# Two Helices Against a DUF306 Domain: Mutations at a Minibinder Interface

The target is a DUF306 domain-containing protein from Paraprevotella, and the binder is a two-helix minibinder of 65 residues.

Target sequence: MMKRACLMAALMAATAFITIGCQNDTESRIAGIYEHPALPGQTFEFHADHTFMNTTGAGTMDCIIKHPGTWKVDGDSLIIANDIQNTTYEFGDSITEENKTLVKELFERMAQKRPERTAFKIIDVDEKMLSLEKNGQITTYVRTDSLNR

Starting design: MTKEKLKDFLARLLFSGLSANPTEKEVENFKEEVIEVLAKHNPNLDEKDKEEVSQMIEDIVKEYQ

Here is the predicted structure of the unmutated complex.
């Protein structure tokens, strides 16, 4: 029978490894591609190298906007750092030059108002979804990458 | 750009970067920025047009919350 002091020491050591492994495991579980639940084509990519990409595109929109960043997990928080300087635009053939300028200006103004870093509380993550809380509301993003489980 | 495409674009713009729950102040600031840019690019934008855009943004907030 294991003595209580040895069991407690083993549990404390295992807890420390589990905590470090859980943060790494949490990042490994989050890594993937997710879609906004109400906006098809609005996607969020969390890469294993901690780069981040938000793609804003509509099925019928003749415009795709990509704005990069980085991400990390810190405790129960998902932290995104936006790199607004490297936003790119892809325009189809039917959008006018006037509308290209409008889209760029609108997006640039909103990006300049966005905080450099945004923190979300991680509510849950699994092979199908990522649930994040901010300002008292939970949004569940749907996993769309081809990874099995 | 049609009204339907404008509404869709504004929704995507408002909810970009995982902005899951804009505050009332953020919504009002968004209205002001959108209207300012639209007026710059369409000098014929009148007060009725501005009210339509503001209502469109209110509808987006209600629909996507």
């Amino acid at each position: 029978m294991m003595k209580r002091a040895c069991l407690m020491a083993a549990l404390m050591a295992a807890t420390a490894f589990i905590t470090i492994g859980c943060q790494n495991d949490t990042e490994s579980r989050i890594a993937g591609i997710y879609e906004h639940p109400a906006l098809p084509g609005q996607t969020f990519e969390f890469h294993a190298d901690h780069t981040f990409m938000n793609t804003t595109g509509a099925g019928t929109m003749d415009c795709i906007i990509k704005h990069p960043g980085t991400w990390k997990v810190d405790g129960d928080s998902l932290i995104i750092a936006n790199d607004i300087q490297n936003t790119t635009y892809e325009f189809g053939d039917s959008i006018t030059e006037e509308n290209k300028t409008l889209v760029k200006e609108l997006f640039e103004r909103m990006a300049q108002k966005r905080p450099e870093r945004t923190a979300f509380k991680i509510i849950d993550v699994d092979e199908k979804m990522l649930s994040l809380e901010k300002n008292g509301q939970i949004t569940t993003y749907v996993r769309t990458d081809s990874l099995n489980r | 750009m049609t009204k339907e495409k404008l509404k869709d674009f504004l929704a995507r713009l408002l909810f970009s970067g995982l902005s899951a729950n804009p505050t009332e102040k953020e919504v009002e600031n968004f209205k002001e920025e959108v209207i300012e840019v639209l007026a710059k690019h369409n000098p014929n934008l009148d007060e009725k047009d501005k009210e339509e855009v503001s209502q469109m943004i209110e509808d987006i907030v209600k629909e996507y919350q």

The structures and the binding outcomes described here are all computed predictions; none has been measured in an assay.

## Helix 1 beside target T60

The first candidate carries K5→R, near the start of the binder's helix 1. Judged against the parent sequence (the best design so far, here the starting design), K5→R is predicted to confer no change in binding to the target. K5 makes only slight contact with target T60 and M61, whereas R5 lies against T60 and hydrogen-bonds to its backbone. Both side chains are long and positively charged, which may be why the exchange matters little. The starting design remains the parent.

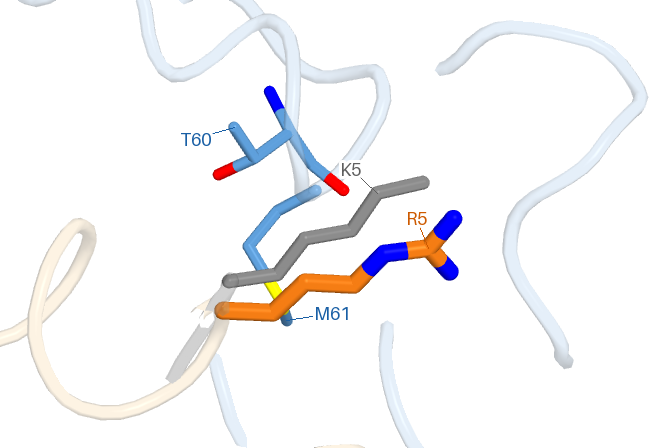
Close-up of K5→R, with the old side chain in gray, the new one in orange and target residues T60 and M61 in blue. Only one of the repeated predictions is pictured each time, with dashes for its possible hydrogen bonds; some don't hold up in repeat predictions, and the text doesn't count them.

## Helix 2 beside target E105 and R109

The next candidate carries V37→K, in the binder's helix 2. The predicted affinity conferred by V37→K trails that of the parent sequence. V37 rests against target E105, L106 and R109. K37 still touches E105 and L106, but its positive charge now sits close to that of R109, and binder E36 loses its salt bridge with the same arginine. Repulsion between like charges probably contributes. The mutation is not kept.

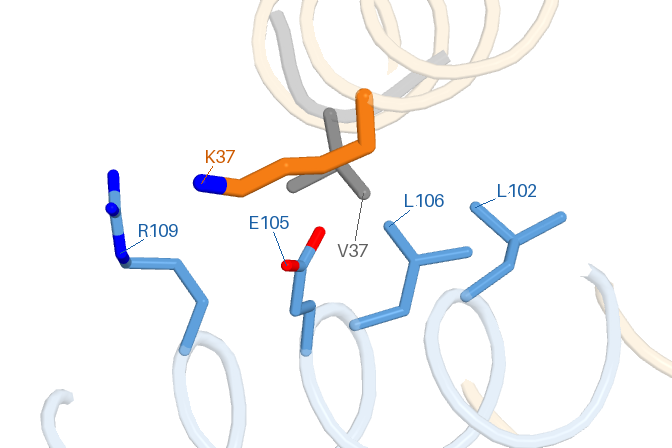
Close-up of V37→K with target residues L102, E105, L106 and R109.

One position earlier, a candidate carries E36→W. With E36→W, the binder is predicted to bind the target just as tightly as the parent sequence. E36 forms a salt bridge with target R109; W36 gives up that charge pairing and lies against the arginine instead. Contact with the large aromatic side chain may compensate for the lost ion pair. The parent is unchanged.

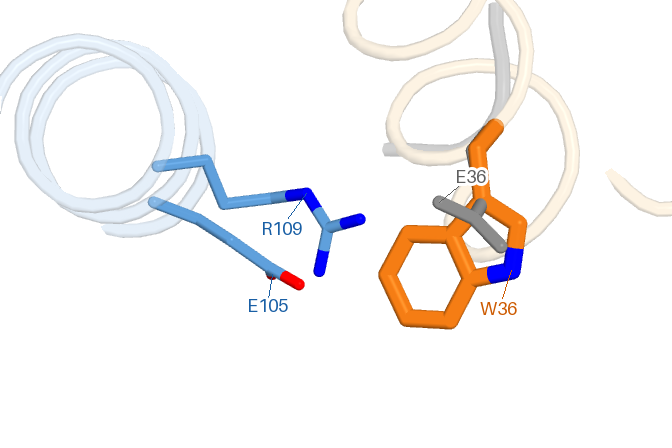
Close-up of E36→W with target residues E105 and R109.

Position 37 is then given the opposite charge, V37→D. Judged against the parent sequence, V37→D is predicted to confer diminished binding to the target. D37 keeps contact with target L106 and R109, but its negative charge comes close to that of E105. Farther away, binder F15 loses target L39, and N21 loses its contacts with N135. As with lysine, a like charge nearby is a plausible cause: this site has an acidic neighbor and a basic one, so either sign meets its match. V37 stays.

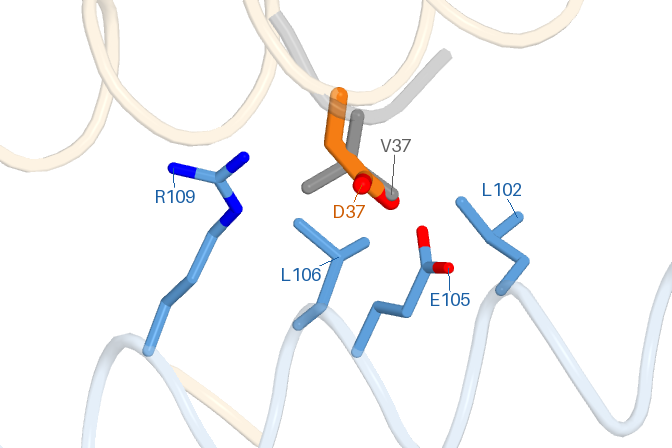
Close-up of V37→D with target residues L102, E105, L106 and R109.

## The target-facing side of helix 1

A double candidate combines F9→W and R12→F in helix 1. The predicted affinity conferred by F9→W and R12→F together trails that of the parent sequence. W9 retains target M61 and V103 but loses I65 and L106. R12 hydrogen-bonds through its side chain to the backbones of P40 and G57; F12 cannot, although it touches L39, G41, Q42, T56, G57 and M61, and its own backbone keeps the hydrogen bond to Q42. The lost polar contacts may matter, but the pair does not show which mutation is responsible. Neither is kept.

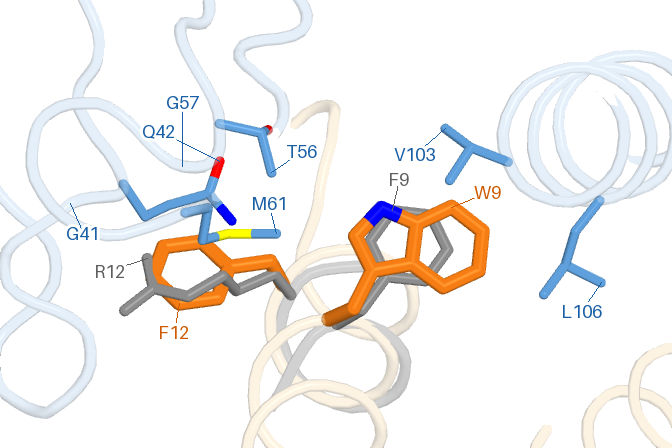
Close-up of F9→W and R12→F with target residues G41, Q42, T56, G57, M61, V103 and L106.

Another double candidate pairs F9→L with G17→L, near the end of helix 1. With F9→L and G17→L, the binder is predicted to bind the target more tightly than the parent sequence. L9 keeps target M61 and V103 but gives up I65 and L106. G17 offers only a backbone hydrogen bond to N54, while L17 reaches F44, F52, I80 and F120. The added hydrophobic contact at 17 is a likely contributor, though the two effects are not separated. Both mutations are carried forward into a new parent sequence.

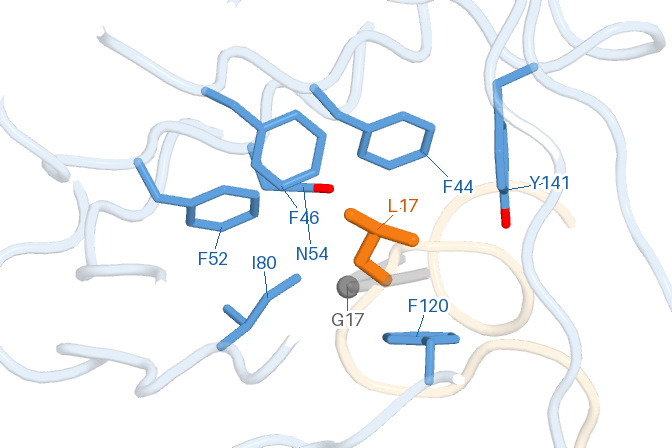
Close-up of G17→L with target residues F44, F46, F52, N54, I80, F120 and Y141.

On this new parent, a candidate combines D8→K and L10→V. Judged against the parent sequence, D8→K and L10→V together are predicted to confer greatly diminished binding to the target. D8 hydrogen-bonds to target T60, and K8 makes no lasting contact. L10 touches L106 only lightly, and V10 loses even that. The binder also settles differently on the target, with M1 and K5 both leaving M61. Loss of the D8 hydrogen bond may contribute, but the combination prevents a firm assignment. Both mutations are dropped.

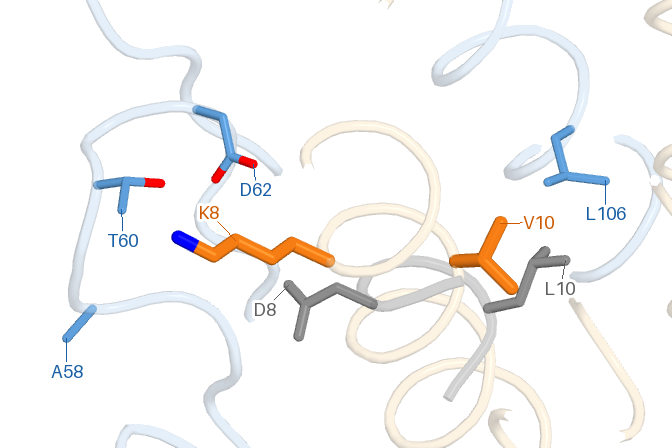
Close-up of D8→K and L10→V with target residues A58, T60, D62 and L106.

The neighboring position is tested with K7→R. The predicted affinity conferred by K7→R equals that of the parent sequence. Neither side chain makes a lasting contact with the target, and the exchange preserves the positive charge. Little effect is therefore expected from a residue that sits away from the interface. K7 stays in the parent.

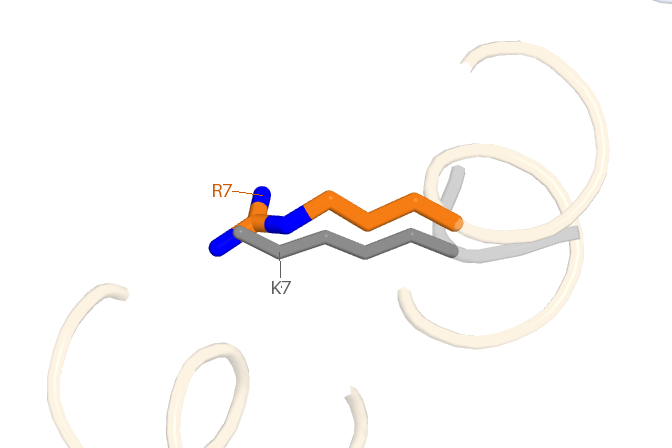
Close-up of K7→R, where no target residue is close enough to be drawn.

Position 12 returns alone as R12→T. With R12→T, the binder is predicted to bind the target far less tightly than the parent sequence. R12 lies against target L39, G57 and A58 and hydrogen-bonds to the backbones of P40 and G57, while its own backbone bonds to Q42. T12 touches only T56. Threonine is probably too short to replace the arginine's reach and hydrogen bonding. R12 is retained.

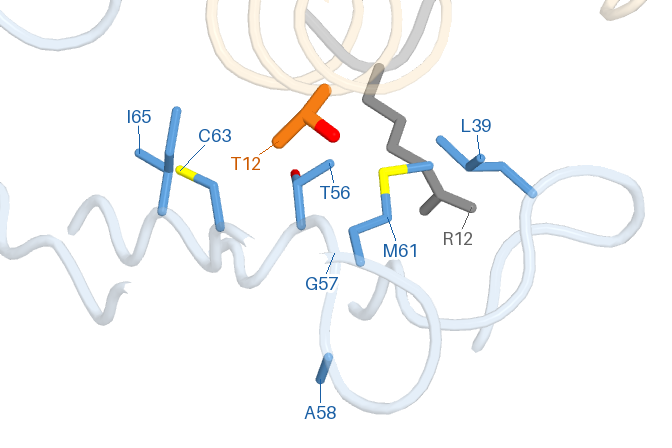
Close-up of R12→T with target residues L39, T56, G57, A58, M61, C63 and I65.

## Between the helices, and across to helix 2

A triple candidate carries L10→I in helix 1 and S19→A and A20→T in the loop that follows. Judged against the parent sequence, the three mutations together are predicted to confer diminished binding to the target. I10 loses a light contact with target L106. S19 hydrogen-bonds to R114, whereas A19 touches F120. A20 rests on F120, but T20 only grazes it and its neighbors. Alanine cannot replace the serine's side-chain hydrogen bond, one possible reason among three entangled changes. None is kept.

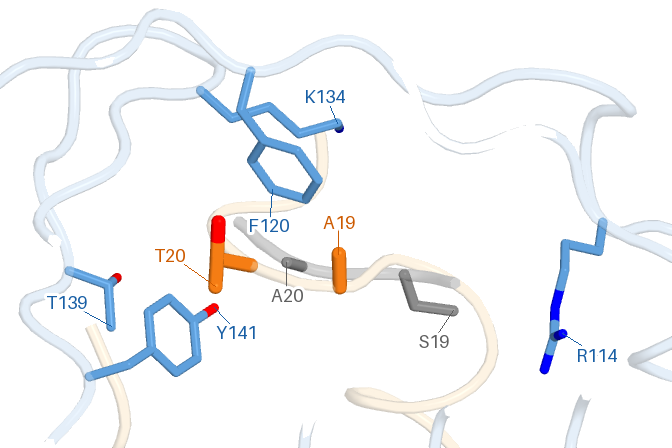
Close-up of S19→A and A20→T with target residues R114, F120, K134, T139 and Y141.

In helix 2, a candidate combines F30→R and E33→V. The predicted affinity conferred by F30→R and E33→V together equals that of the parent sequence. F30 touches target M110, and R30 finds no lasting partner. E33 forms salt bridges with R109 and K113; V33 loses them but still lies against both residues and gains M110. That hydrophobic contact may offset some of the loss, but individual effects could be hidden within the pair. The parent is unchanged.

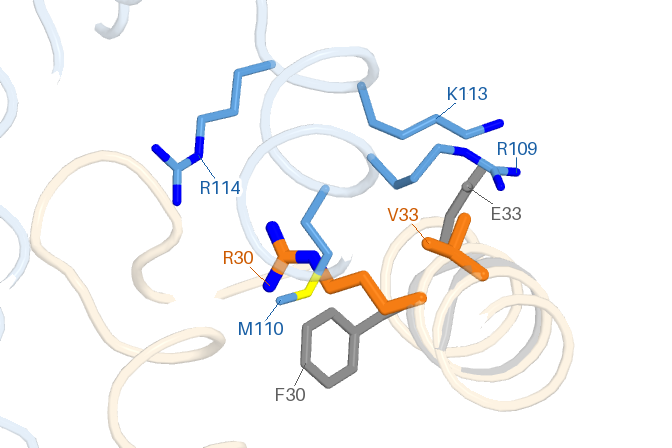
Close-up of F30→R and E33→V with target residues R109, M110, K113 and R114.

Back in helix 1, a candidate carries L9→I. With L9→I, the binder is predicted to bind the target just as tightly as the parent sequence. Both side chains touch target M61; I9 exchanges V103 for F107. Isoleucine and leucine are similar in size and equally nonpolar, which may explain the tolerance. L9 remains.

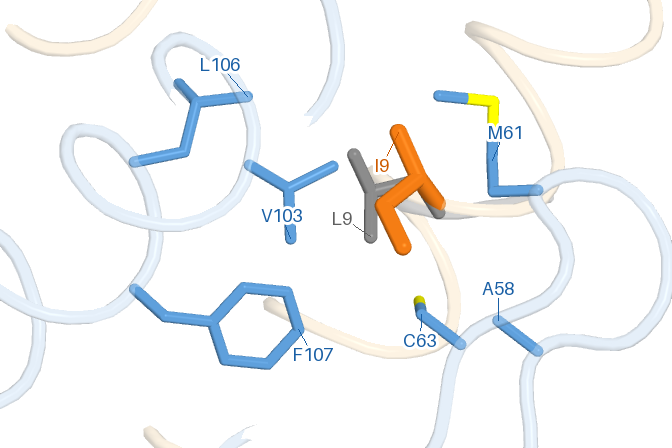
Close-up of L9→I with target residues A58, M61, C63, V103, L106 and F107.

Another triple candidate carries S19→M and T23→S in the loop and F30→Y in helix 2. Judged against the parent sequence, these mutations together are predicted to confer improved binding to the target. S19 gives up its hydrogen bond to target R114, but M19 lies against R114 and M110. Position 23 stays at the edge of N135, and Y30 keeps F30's contact with M110. Elsewhere, binder E26 gains a salt bridge with K134. The larger nonpolar surface of M19 may help, though no mutation can be credited alone. All three are carried forward into a new parent sequence.

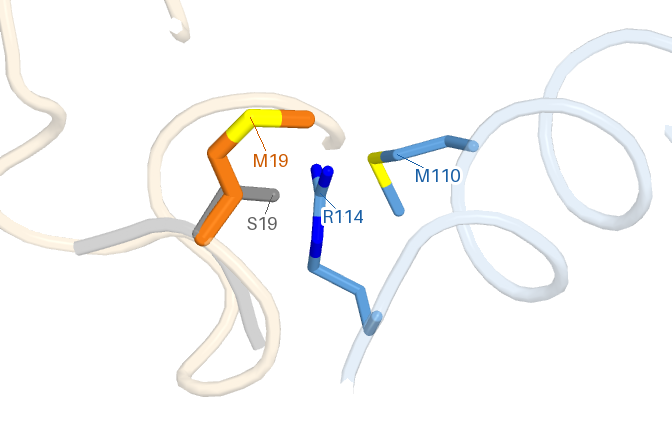
Close-up of S19→M with target residues M110 and R114.

## The length of helix 1

The next candidate carries S16→A. The predicted affinity conferred by S16→A trails that of the parent sequence. S16 lightly touches a mixed group of target residues, including Q42, N54, H67 and M110; A16 makes a backbone hydrogen bond to H67. Nearby, binder L17 leaves F44 and F52 for F107, M110 and A111. Contacts are exchanged rather than simply lost, so they do not settle why the prediction falls. S16 stays.

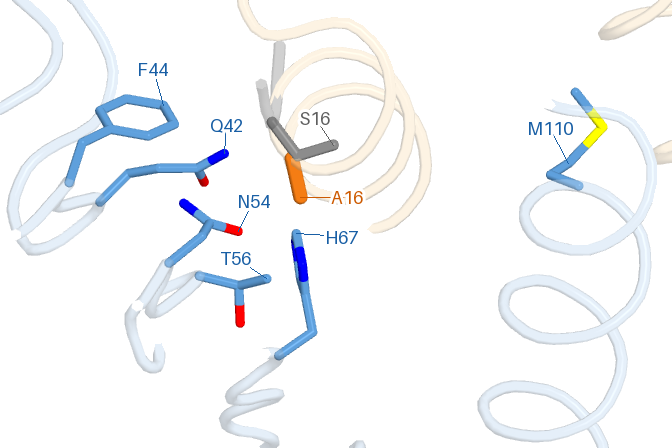
Close-up of S16→A with target residues Q42, F44, N54, T56, H67 and M110.

A double candidate combines L13→D and F15→R. With L13→D and F15→R, the binder is predicted to bind the target far less tightly than the parent sequence. D13 still touches target L106, F107 and M110, but sets a charge against this largely hydrophobic group. F15 leaves L39; R15 hydrogen-bonds to N54 and H67 but lies close to the like-charged R114. The whole binder shifts, and R12 loses several contacts. Misplaced charge is a plausible cause, without separating the two mutations. Both are dropped.

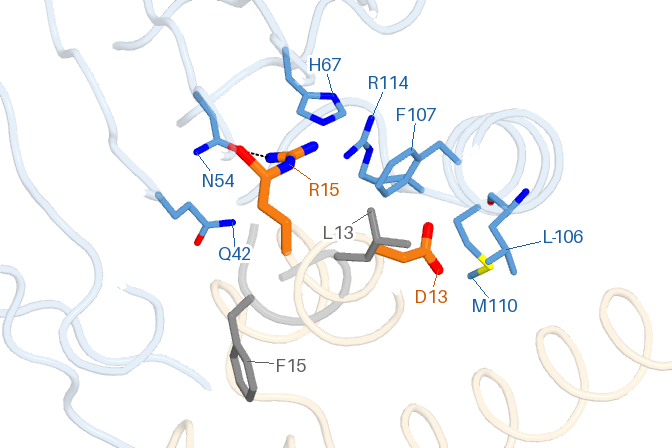
Close-up of L13→D and F15→R with target residues Q42, N54, H67, L106, F107, M110 and R114.

At the end of helix 1, a candidate carries L18→S. Judged against the parent sequence, L18→S is predicted to confer improved binding to the target. L18 touches target H67, N82, I84, F107, M110, A111 and R114, whereas S18 only skims P115, T118, F120 and K134. Binder R12 exchanges its hydrogen bond to the backbone of G57 for one to T56. The listed contacts do not explain a gain after so much contact is lost. L18→S is carried forward into a new parent sequence.

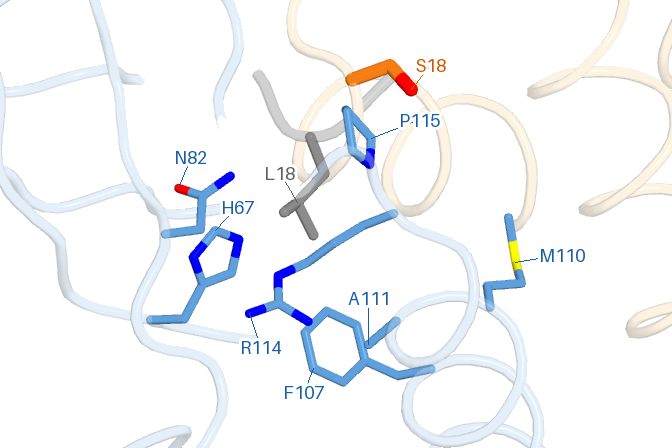
Close-up of L18→S with target residues H67, N82, F107, M110, A111, R114 and P115.

Position 8 is revisited with D8→F. The predicted affinity conferred by D8→F trails that of the parent sequence. D8 hydrogen-bonds to the backbone of target T60, which F8 merely brushes. Binder F15 also loses H36. A phenylalanine side chain cannot replace the aspartate's hydrogen bond, a likely part of the loss. D8 stays.

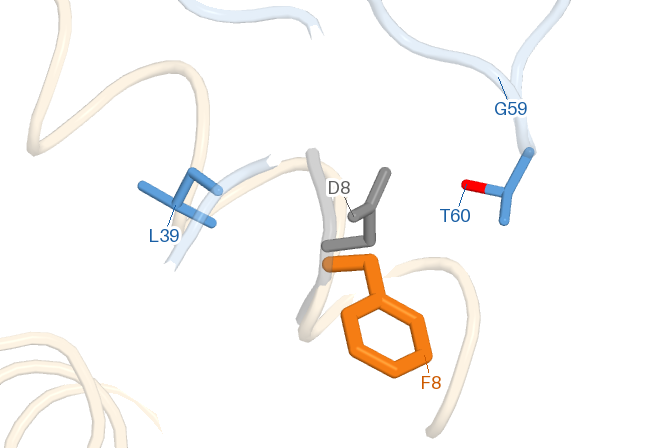
Close-up of D8→F with target residues L39, G59 and T60.

## The complete interface

The best design is therefore the parent carrying F9→L, G17→L, L18→S, S19→M, T23→S and F30→Y. It is predicted to bind far more strongly than the starting design. In its model, L17 lies against target F107, M110, A111 and R114, while M19 reaches F44, I80, F120 and Y141.

Final design: MTKEKLKDLLARLLFSLSMANPSEKEVENYKEEVIEVLAKHNPNLDEKDKEEVSQMIEDIVKEYQ

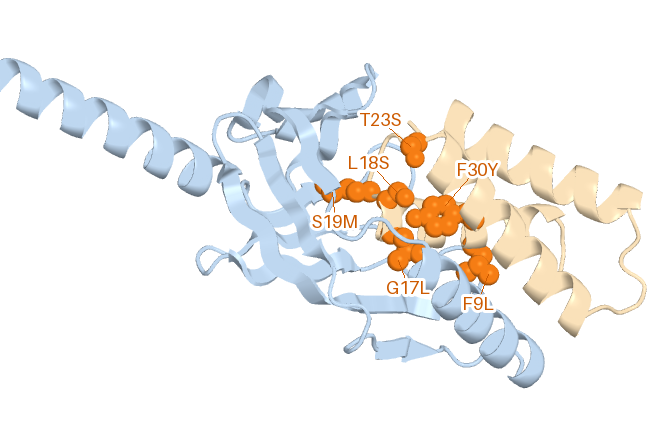
The whole final complex, with the target in pale blue, the binder in pale orange and the side chains that differ from the starting design as orange spheres.

## What this target wants from a binder

The predictions favor a hydrophobic face on helix 1. Position 9 accepts leucine or isoleucine beside target M61, and leucine at 13 meets L106, F107 and M110. Leucine at 17 and methionine at 19 add nonpolar contact, although their gains came alongside other mutations. Not every position wants bulk: at 18, serine is favored over leucine, for reasons the contacts leave open.

Polar anchors matter too. Arginine at 12 is the clearest, since threonine alone costs much of the predicted binding. Aspartate at 8 suits the backbone of T60, and serine is favored over alanine at 16.

On helix 2, position 37 calls for an uncharged side chain such as valine, because lysine and aspartate both weaken predicted binding between E105 and R109. Position 36 is more forgiving, accepting glutamate or tryptophan beside R109. Charge at 13 and 15 is best avoided, with the caution that those positions were changed only together.